# Mutating a minibinder against the ClpS adaptor

The target was the ATP-dependent Clp protease adaptor protein ClpS from Leptospiraceae: MTEQNQPSTFEETKTHFDSVYFYFVILFNDSIHEFSYVEDCLMKLCFKTKKDAKKIAMEAHTNGKAVCFQGSMEECETVAENMTNANLTVILGV

The starting design was a 73-residue minibinder: MKKIIKEKDGIVEEYEKTKNGWTIKIFEKGEEIPLLLIFIPNEQFTEEFLKEILKEAAELLKELGYDYEFELN

The two are predicted to dock like this:
Amino acid sequence: MTEQNQPSTFEETKTHFDSVYFYFVILFNDSIHEFSYVEDCLMKLCFKTKKDAKKIAMEAHTNGKAVCFQGSMEECETVAENMTNANLTVILGV
Amino acid sequence: MKKIIKEKDGIVEEYEKTKNGWTIKIFEKGEEIPLLLIFIPNEQFTEEFLKEILKEAAELLKELGYDYEFELN
Repeated sequence: MTEQNQPSTFEETKTHFDSVYFYFVILFNDSIHEFSYVEDCLMKLCFKTKKDAKKIAMEAHTNGKAVCFQGSMEECETVAENMTNANLTVILGV
Repeated sequence: MKKIIKEKDGIVEEYEKTKNGWTIKIFEKGEEIPLLLIFIPNEQFTEEFLKEILKEAAELLKELGYDYEFELN
């Protein structure tokens, strides 16, 4: 995949809403899944390191919910769908 | 494909049953971009869990400046 930095010419104001407003995915705790399963999902579906996946899973367990991903709306929708397909409950918000 | 739409206080709740669970879109009436998208798998879709999720959704909406109460019936 080719990446380009475009230092911009700039801004034609394209949707700068995408760059100003970030969306997030919140993972909810449940009593169905073991920690290792949730951690694996966080690594595979939210692209977290093992260290961060353990922290997020513990936070969800302790607090009832934890933010597990931030990004564009399209990225968050994809993550949320994948998490739901893995039988995890999530909320996507601004 | 089955959708349930509720409108109240300028907010639209759109519930859609999908193969893998339920999707709930919360958006301001007349807007296309949702304020919240909620995804609940089939295994977790119970009245009690939905109640908890909607309570958290109300908190999130309040952080966005919307004072909205979900009707749980």

Every structure and outcome here was computed, so each statement about binding is a prediction from a modelled interface, not a measurement.

The site centred on the target strand containing Val90 and Leu92, which paired with binder strand 4 through backbone hydrogen bonds. Binder helix 1 covered target Ile26, Phe28, Lys65, Thr89 and Ile91, while binder loops reached target Asp30, Ile32, Met73 and Asn85. Each candidate was made from, and compared with, the best design so far, called the template.

## Phenylalanine 49 to leucine, leucine 60 to alanine

These mutations yielded a far looser predicted binder. In the template's helix, Phe49 had rested on target Phe28 and Thr89, and Leu60 on target Ile26 and Ile91. The candidate could not be placed reliably, perhaps because shrinking both side chains removed too much hydrophobic surface.

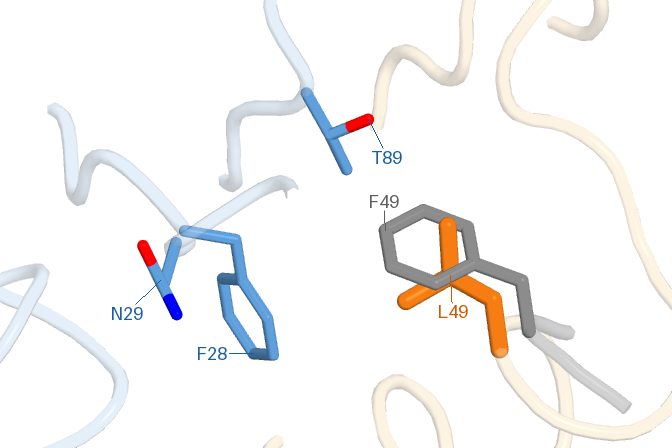
Phenylalanine 49 to leucine, with the old side chain gray, the new one orange, and target Phe28, Asn29 and Thr89 blue. Here and below, any dashes link polar atoms that lie close in one sampled model; the text follows the consensus of the predictions, so the two can differ.

## Glutamine 44 to lysine, leucine 60 to tyrosine

When this pair was introduced, the modelled complex was much weaker. The binder's loop residue Gln44 had hydrogen-bonded to target Asp30, Thr89 and the Asn87 backbone. Lysine's side chain cannot accept hydrogen bonds, and tyrosine needs more room than leucine, but no dependable pose emerged to test either explanation.

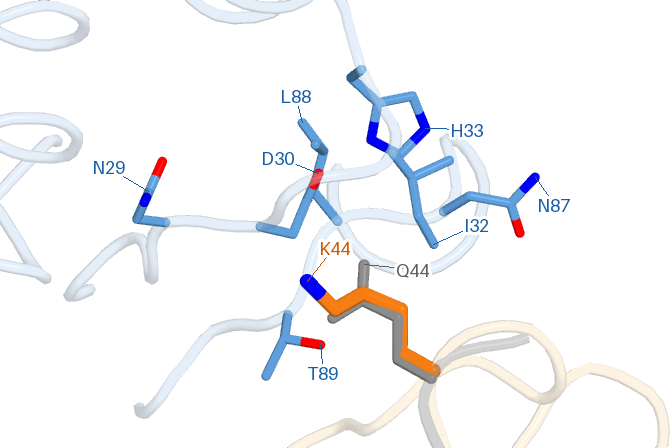
Glutamine 44 to lysine, overlaid on the template's pose near target Asp30, Ile32, Asn87 and Thr89.

## Leucine 37 to phenylalanine

Following this mutation, the complex showed greatly improved predicted binding, and the candidate became the template. Like leucine, Phe37 on strand 4 lay against target Leu92 and bonded to its backbone.

The pose shifted, however. Binder Phe39 reached target Asn87, binder Glu43 met target Ile32, and binder Ile53 left target Thr89. Binder Gln44 traded its hydrogen bond with target Asp30 for one with the Asn29 backbone. The ring may therefore have helped by reseating the binder.

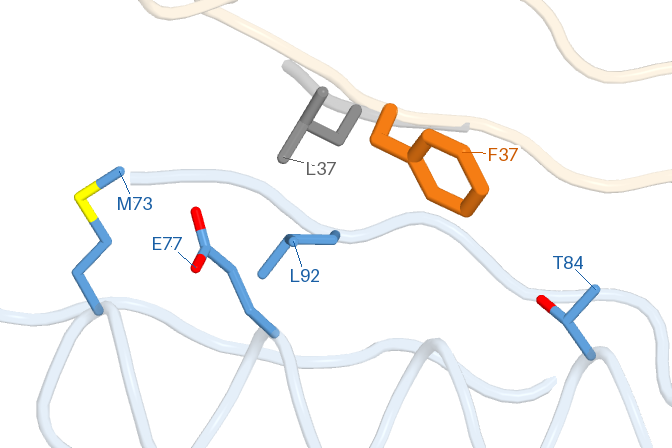
Leucine 37 to phenylalanine, with target Met73, Glu77, Thr84 and Leu92.

## Asparagine 20 to leucine, leucine 60 to tyrosine

Modelling these mutations suggested far poorer binding. Binder loop position 20 only grazed the target with either residue. Leu60 had nestled against target Phe24, Ile26 and Ile91, whereas Tyr60 lay on target Gly93 and Val94, bonding to the latter's backbone. Tyrosine probably fitted the hydrophobic patch poorly, although its effect was not isolated.

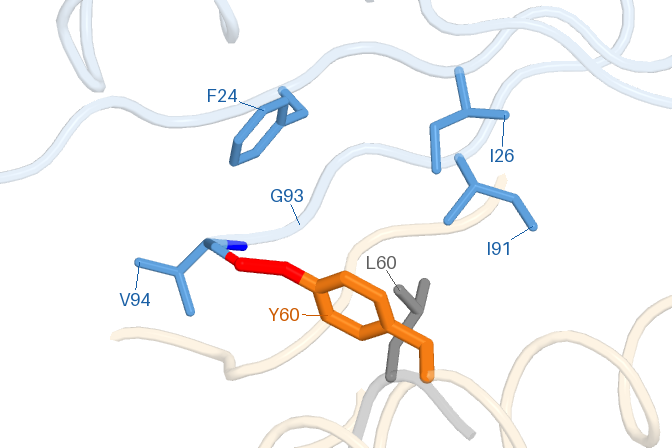
Leucine 60 to tyrosine, with target Phe24, Ile26, Ile91, Gly93 and Val94.

## Glutamate 56 to lysine

This mutation in the binder's helix was predicted to disfavor binding. Glu56 had touched target Phe28 and Ile91 and formed a salt bridge with target Lys65. Lys56 instead met target Phe28 and Thr89, and in the shifted pose binder Phe39 lost its backbone bond to target Val90. Repulsion between the two lysines was a plausible cause.

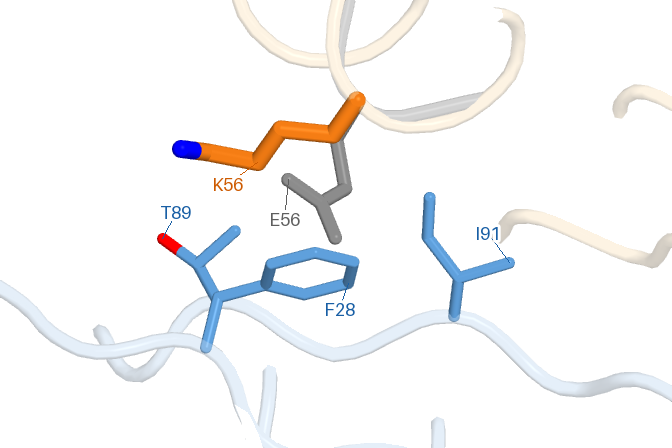
Glutamate 56 to lysine, with the template overlaid on the new pose near target Phe28, Thr89 and Ile91.

## Phenylalanine 37 to tryptophan, glutamine 44 to histidine

Together these yielded a much looser binder in the model. Trp37 kept target Leu92 and added Tyr23 and Met73. His44 still bonded to target Thr89 but switched backbone partners from target Asn29 to Asn87. Binder Phe39 also moved from target Thr84 and Asn87 to Ala80 and Val90. New contacts evidently did not guarantee a better fit.

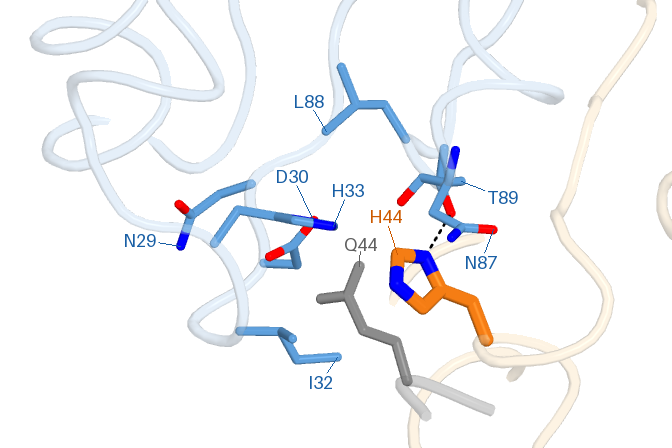
Glutamine 44 to histidine, with target Asn29, Asp30, Ile32, Asn87 and Thr89.

## Isoleucine 40 to phenylalanine

With this mutation in strand 4, the predicted complex was far weaker. Ile40 had only brushed target Thr89, and Phe40 pressed against it. Meanwhile, binder Ile33, Phe39 and Glu43 lost contact with target Met73, Asn87 and Ile32, respectively, suggesting that the ring disturbed the surrounding fit.

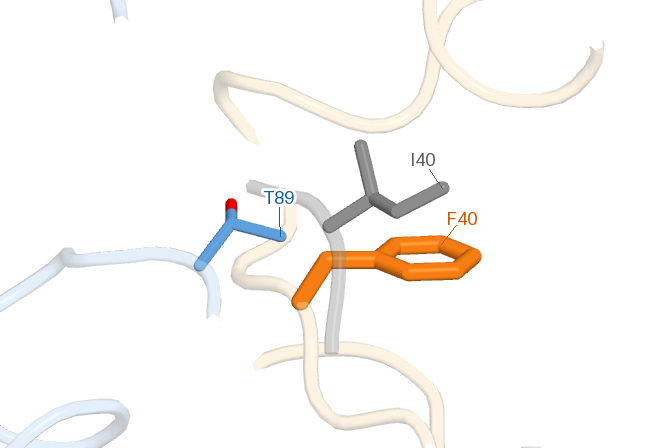
Isoleucine 40 to phenylalanine, beside target Thr89.

## Isoleucine 33 to valine

After this loop mutation, predicted binding was essentially unchanged, and the template was retained. Ile33 had leaned on target Met73, while the shorter valine only skimmed target Met73 and Tyr23. Binder Phe49 also left target Phe28. Neither lost contact seemed essential.

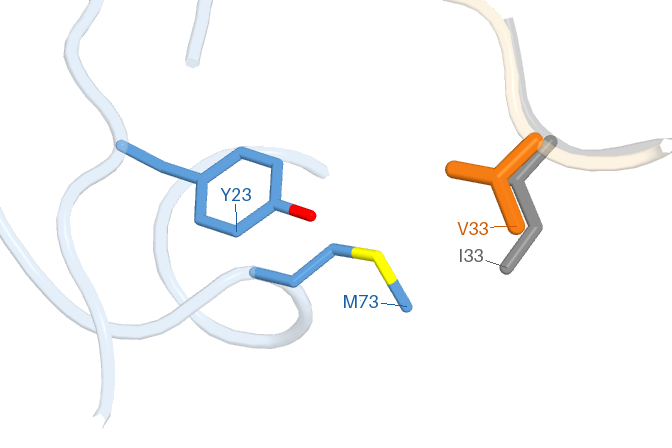
Isoleucine 33 to valine, with target Tyr23 and Met73.

## Isoleucine 40 to histidine

The calculation for this mutation suggested much poorer binding. His40 gained a hydrogen bond to target Thr89, but binder Gln44 lost its bonds to that residue and to the target's Asn29 backbone. As with phenylalanine, a ring here may have engaged Thr89 at its neighbours' expense.

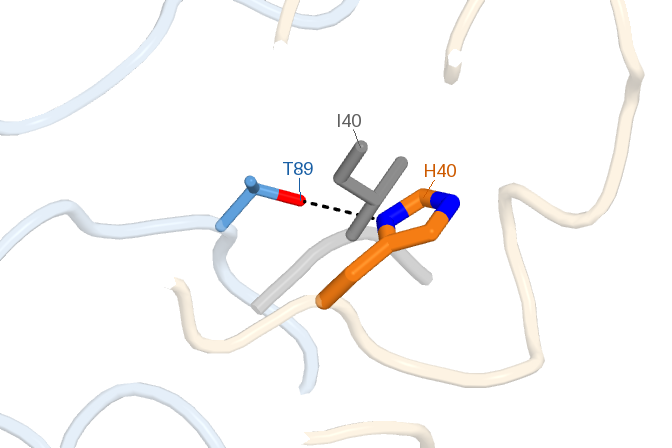
Isoleucine 40 to histidine, beside target Thr89.

## Glutamate 43 to arginine

This loop mutation strongly disfavored predicted binding. Glu43 had touched target Ile32 and hydrogen-bonded to target Asn87. Arg43 kept the first contact and bonded to target His33 and the Asn87 backbone. These contacts did not explain so large a loss.

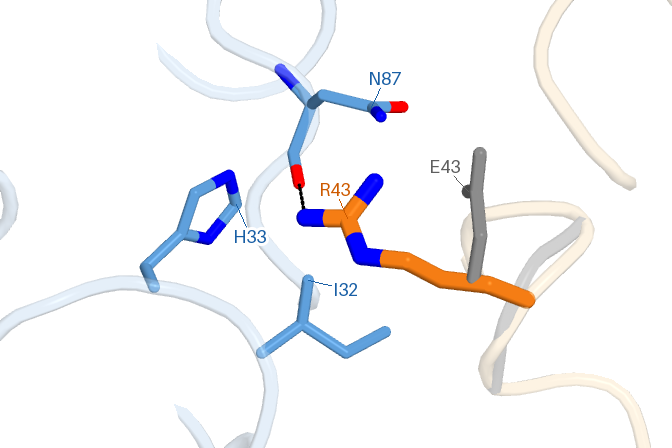
Glutamate 43 to arginine, with target Ile32, His33 and Asn87.

## Isoleucine 38 to tyrosine, phenylalanine 39 to leucine

Applied to strand 4, these mutations gave a binder expected to be far looser. Ile38 had covered target Ile91, while Phe39 had covered target Thr84 and Asn87 and paired with the Val90 backbone. No trustworthy arrangement was found for the candidate, possibly because strand pairing depended on the shape of one or both side chains.

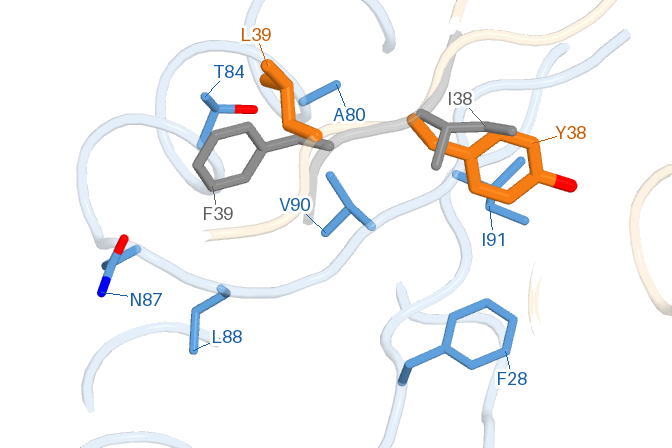
Isoleucine 38 to tyrosine and phenylalanine 39 to leucine, overlaid on the template's pose near target Thr84, Asn87, Val90 and Ile91.

## Glutamine 44 to glutamate, leucine 64 to methionine

When both were introduced, the computed complex was weaker. Glu44 bonded to target Ser31 in place of Asn29 and Thr89, and brought its negative charge close to target Asp30, a likely penalty. In the helix, Met64 kept leucine's contact with target Val94 and added Gly93.

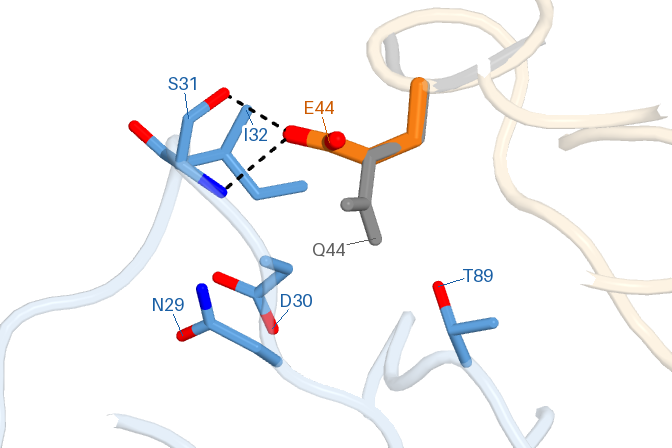
Glutamine 44 to glutamate, with target Asn29, Asp30, Ser31, Ile32 and Thr89.

## Isoleucine 53 to asparagine

Following this helix mutation, predicted binding was severely impaired. Ile53 had sat against target Phe28, and with asparagine the binder had no credible placement. A polar amide presumably suited that aromatic surface poorly, since burying it sacrifices hydrogen bonds to water.

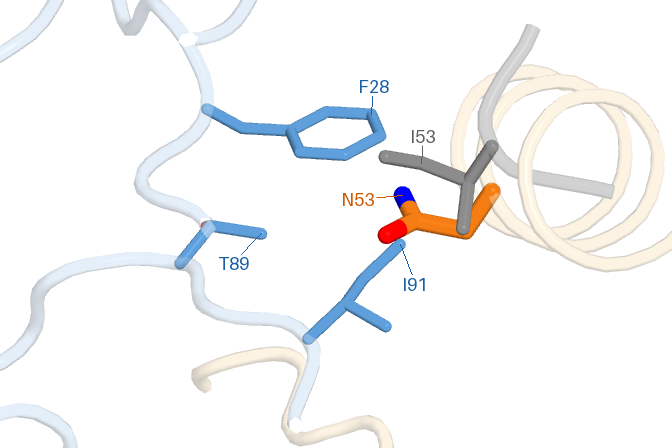
Isoleucine 53 to asparagine, with target Phe28, Thr89 and Ile91.

## Phenylalanine 39 to tyrosine, glutamate 56 to tyrosine

Modelling this pair suggested far poorer binding. Tyr39 kept phenylalanine's contacts and added a hydrogen bond to target Asn87. Tyr56 gained target Ile26 but gave up the salt bridge to target Lys65, and binder Ile33 left target Met73. Crowding was possible, but the contacts offered no clear cause.

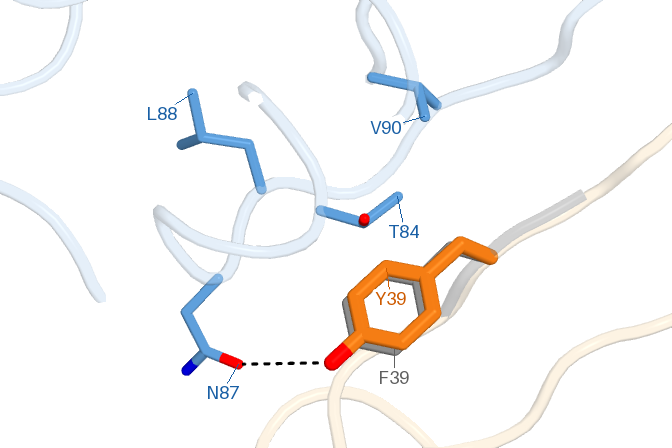
Phenylalanine 39 to tyrosine, with target Thr84, Asn87, Leu88 and Val90.

## Phenylalanine 37 to tyrosine, glutamine 44 to asparagine

These mutations were predicted to disfavor binding strongly. Tyr37 preserved the contacts with target Leu92. Asn44 still bonded to target Thr89 but lost target Asn29 and Ile32, and binder Ile33, Phe39 and Glu43 also lost packing. The shorter amide, the added hydroxyl or both could have been responsible.

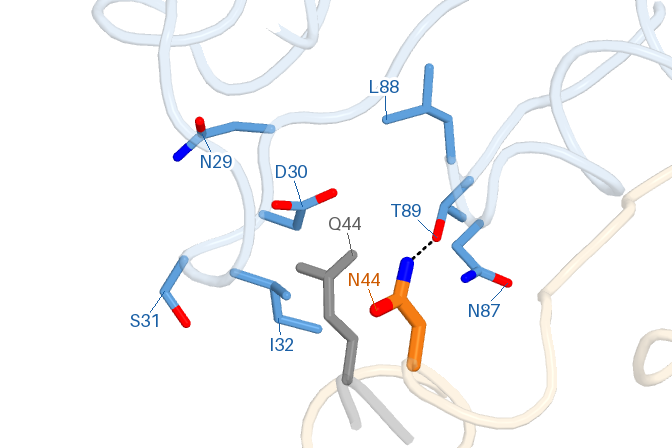
Glutamine 44 to asparagine, with target Asn29, Ile32 and Thr89.

## Phenylalanine 49 to tyrosine, glutamate 56 to valine

These helix mutations yielded a tighter predicted binder, which became the template. Tyr49 left target Phe28, stayed against Thr89, and hydrogen-bonded to target Thr89 and the Asn29 backbone. Binder Gln44 gave up those same partners and bonded to target Ser31.

Val56 touched target Phe28 and Lys65 but no longer Ile91, while binder Ile53 spread onto target Thr89 and Ile91. The salt bridge was thus dispensable in this combination, though neither mutation could be credited alone.

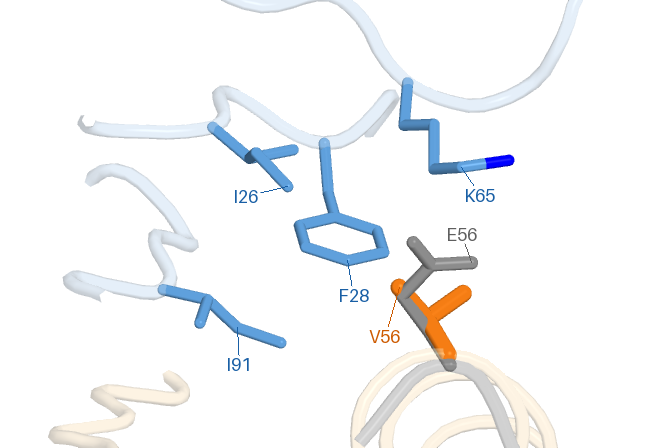
Glutamate 56 to valine, with target Ile26, Phe28, Lys65 and Ile91.

## The resulting design

The best design carried leucine 37 to phenylalanine, phenylalanine 49 to tyrosine and glutamate 56 to valine. Its interface was modelled with confidence, and it was predicted to bind far better than the starting design.

Its sequence was: MKKIIKEKDGIVEEYEKTKNGWTIKIFEKGEEIPLLFIFIPNEQFTEEYLKEILKVAAELLKELGYDYEFELN

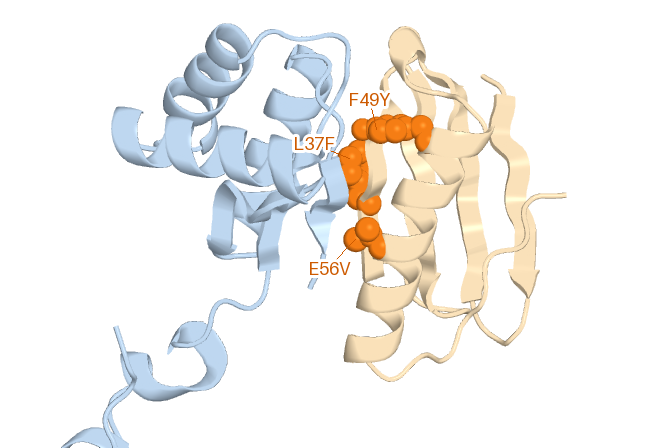
The whole complex, with the target pale blue, the binder pale orange and the mutated side chains as orange spheres.

## What ClpS wanted from a binder

The predictions favored a binder strand paired with target Val90 and Leu92, carrying phenylalanine at 37 and 39 and isoleucine at 38 and 40. On the helix, they favored aliphatic Ile53, Val56 and Leu60 over the target's Phe24, Ile26, Phe28 and Ile91 patch. At the polar edge, binder Glu43, Gln44 and Tyr49 supplied hydrogen bonds to target Asn87, Ser31, Asn29 and Thr89. Binder position 33 tolerated a smaller side chain.

Single mutations argued against rings at binder position 40, positive charge at 43 or 56, and a polar residue at 53. With less certainty, paired mutations argued against replacing Gln44, resizing Leu60, altering Ile38 or Phe39, or enlarging Phe37. Throughout, a new contact had to be weighed against what moved elsewhere in the modelled interface.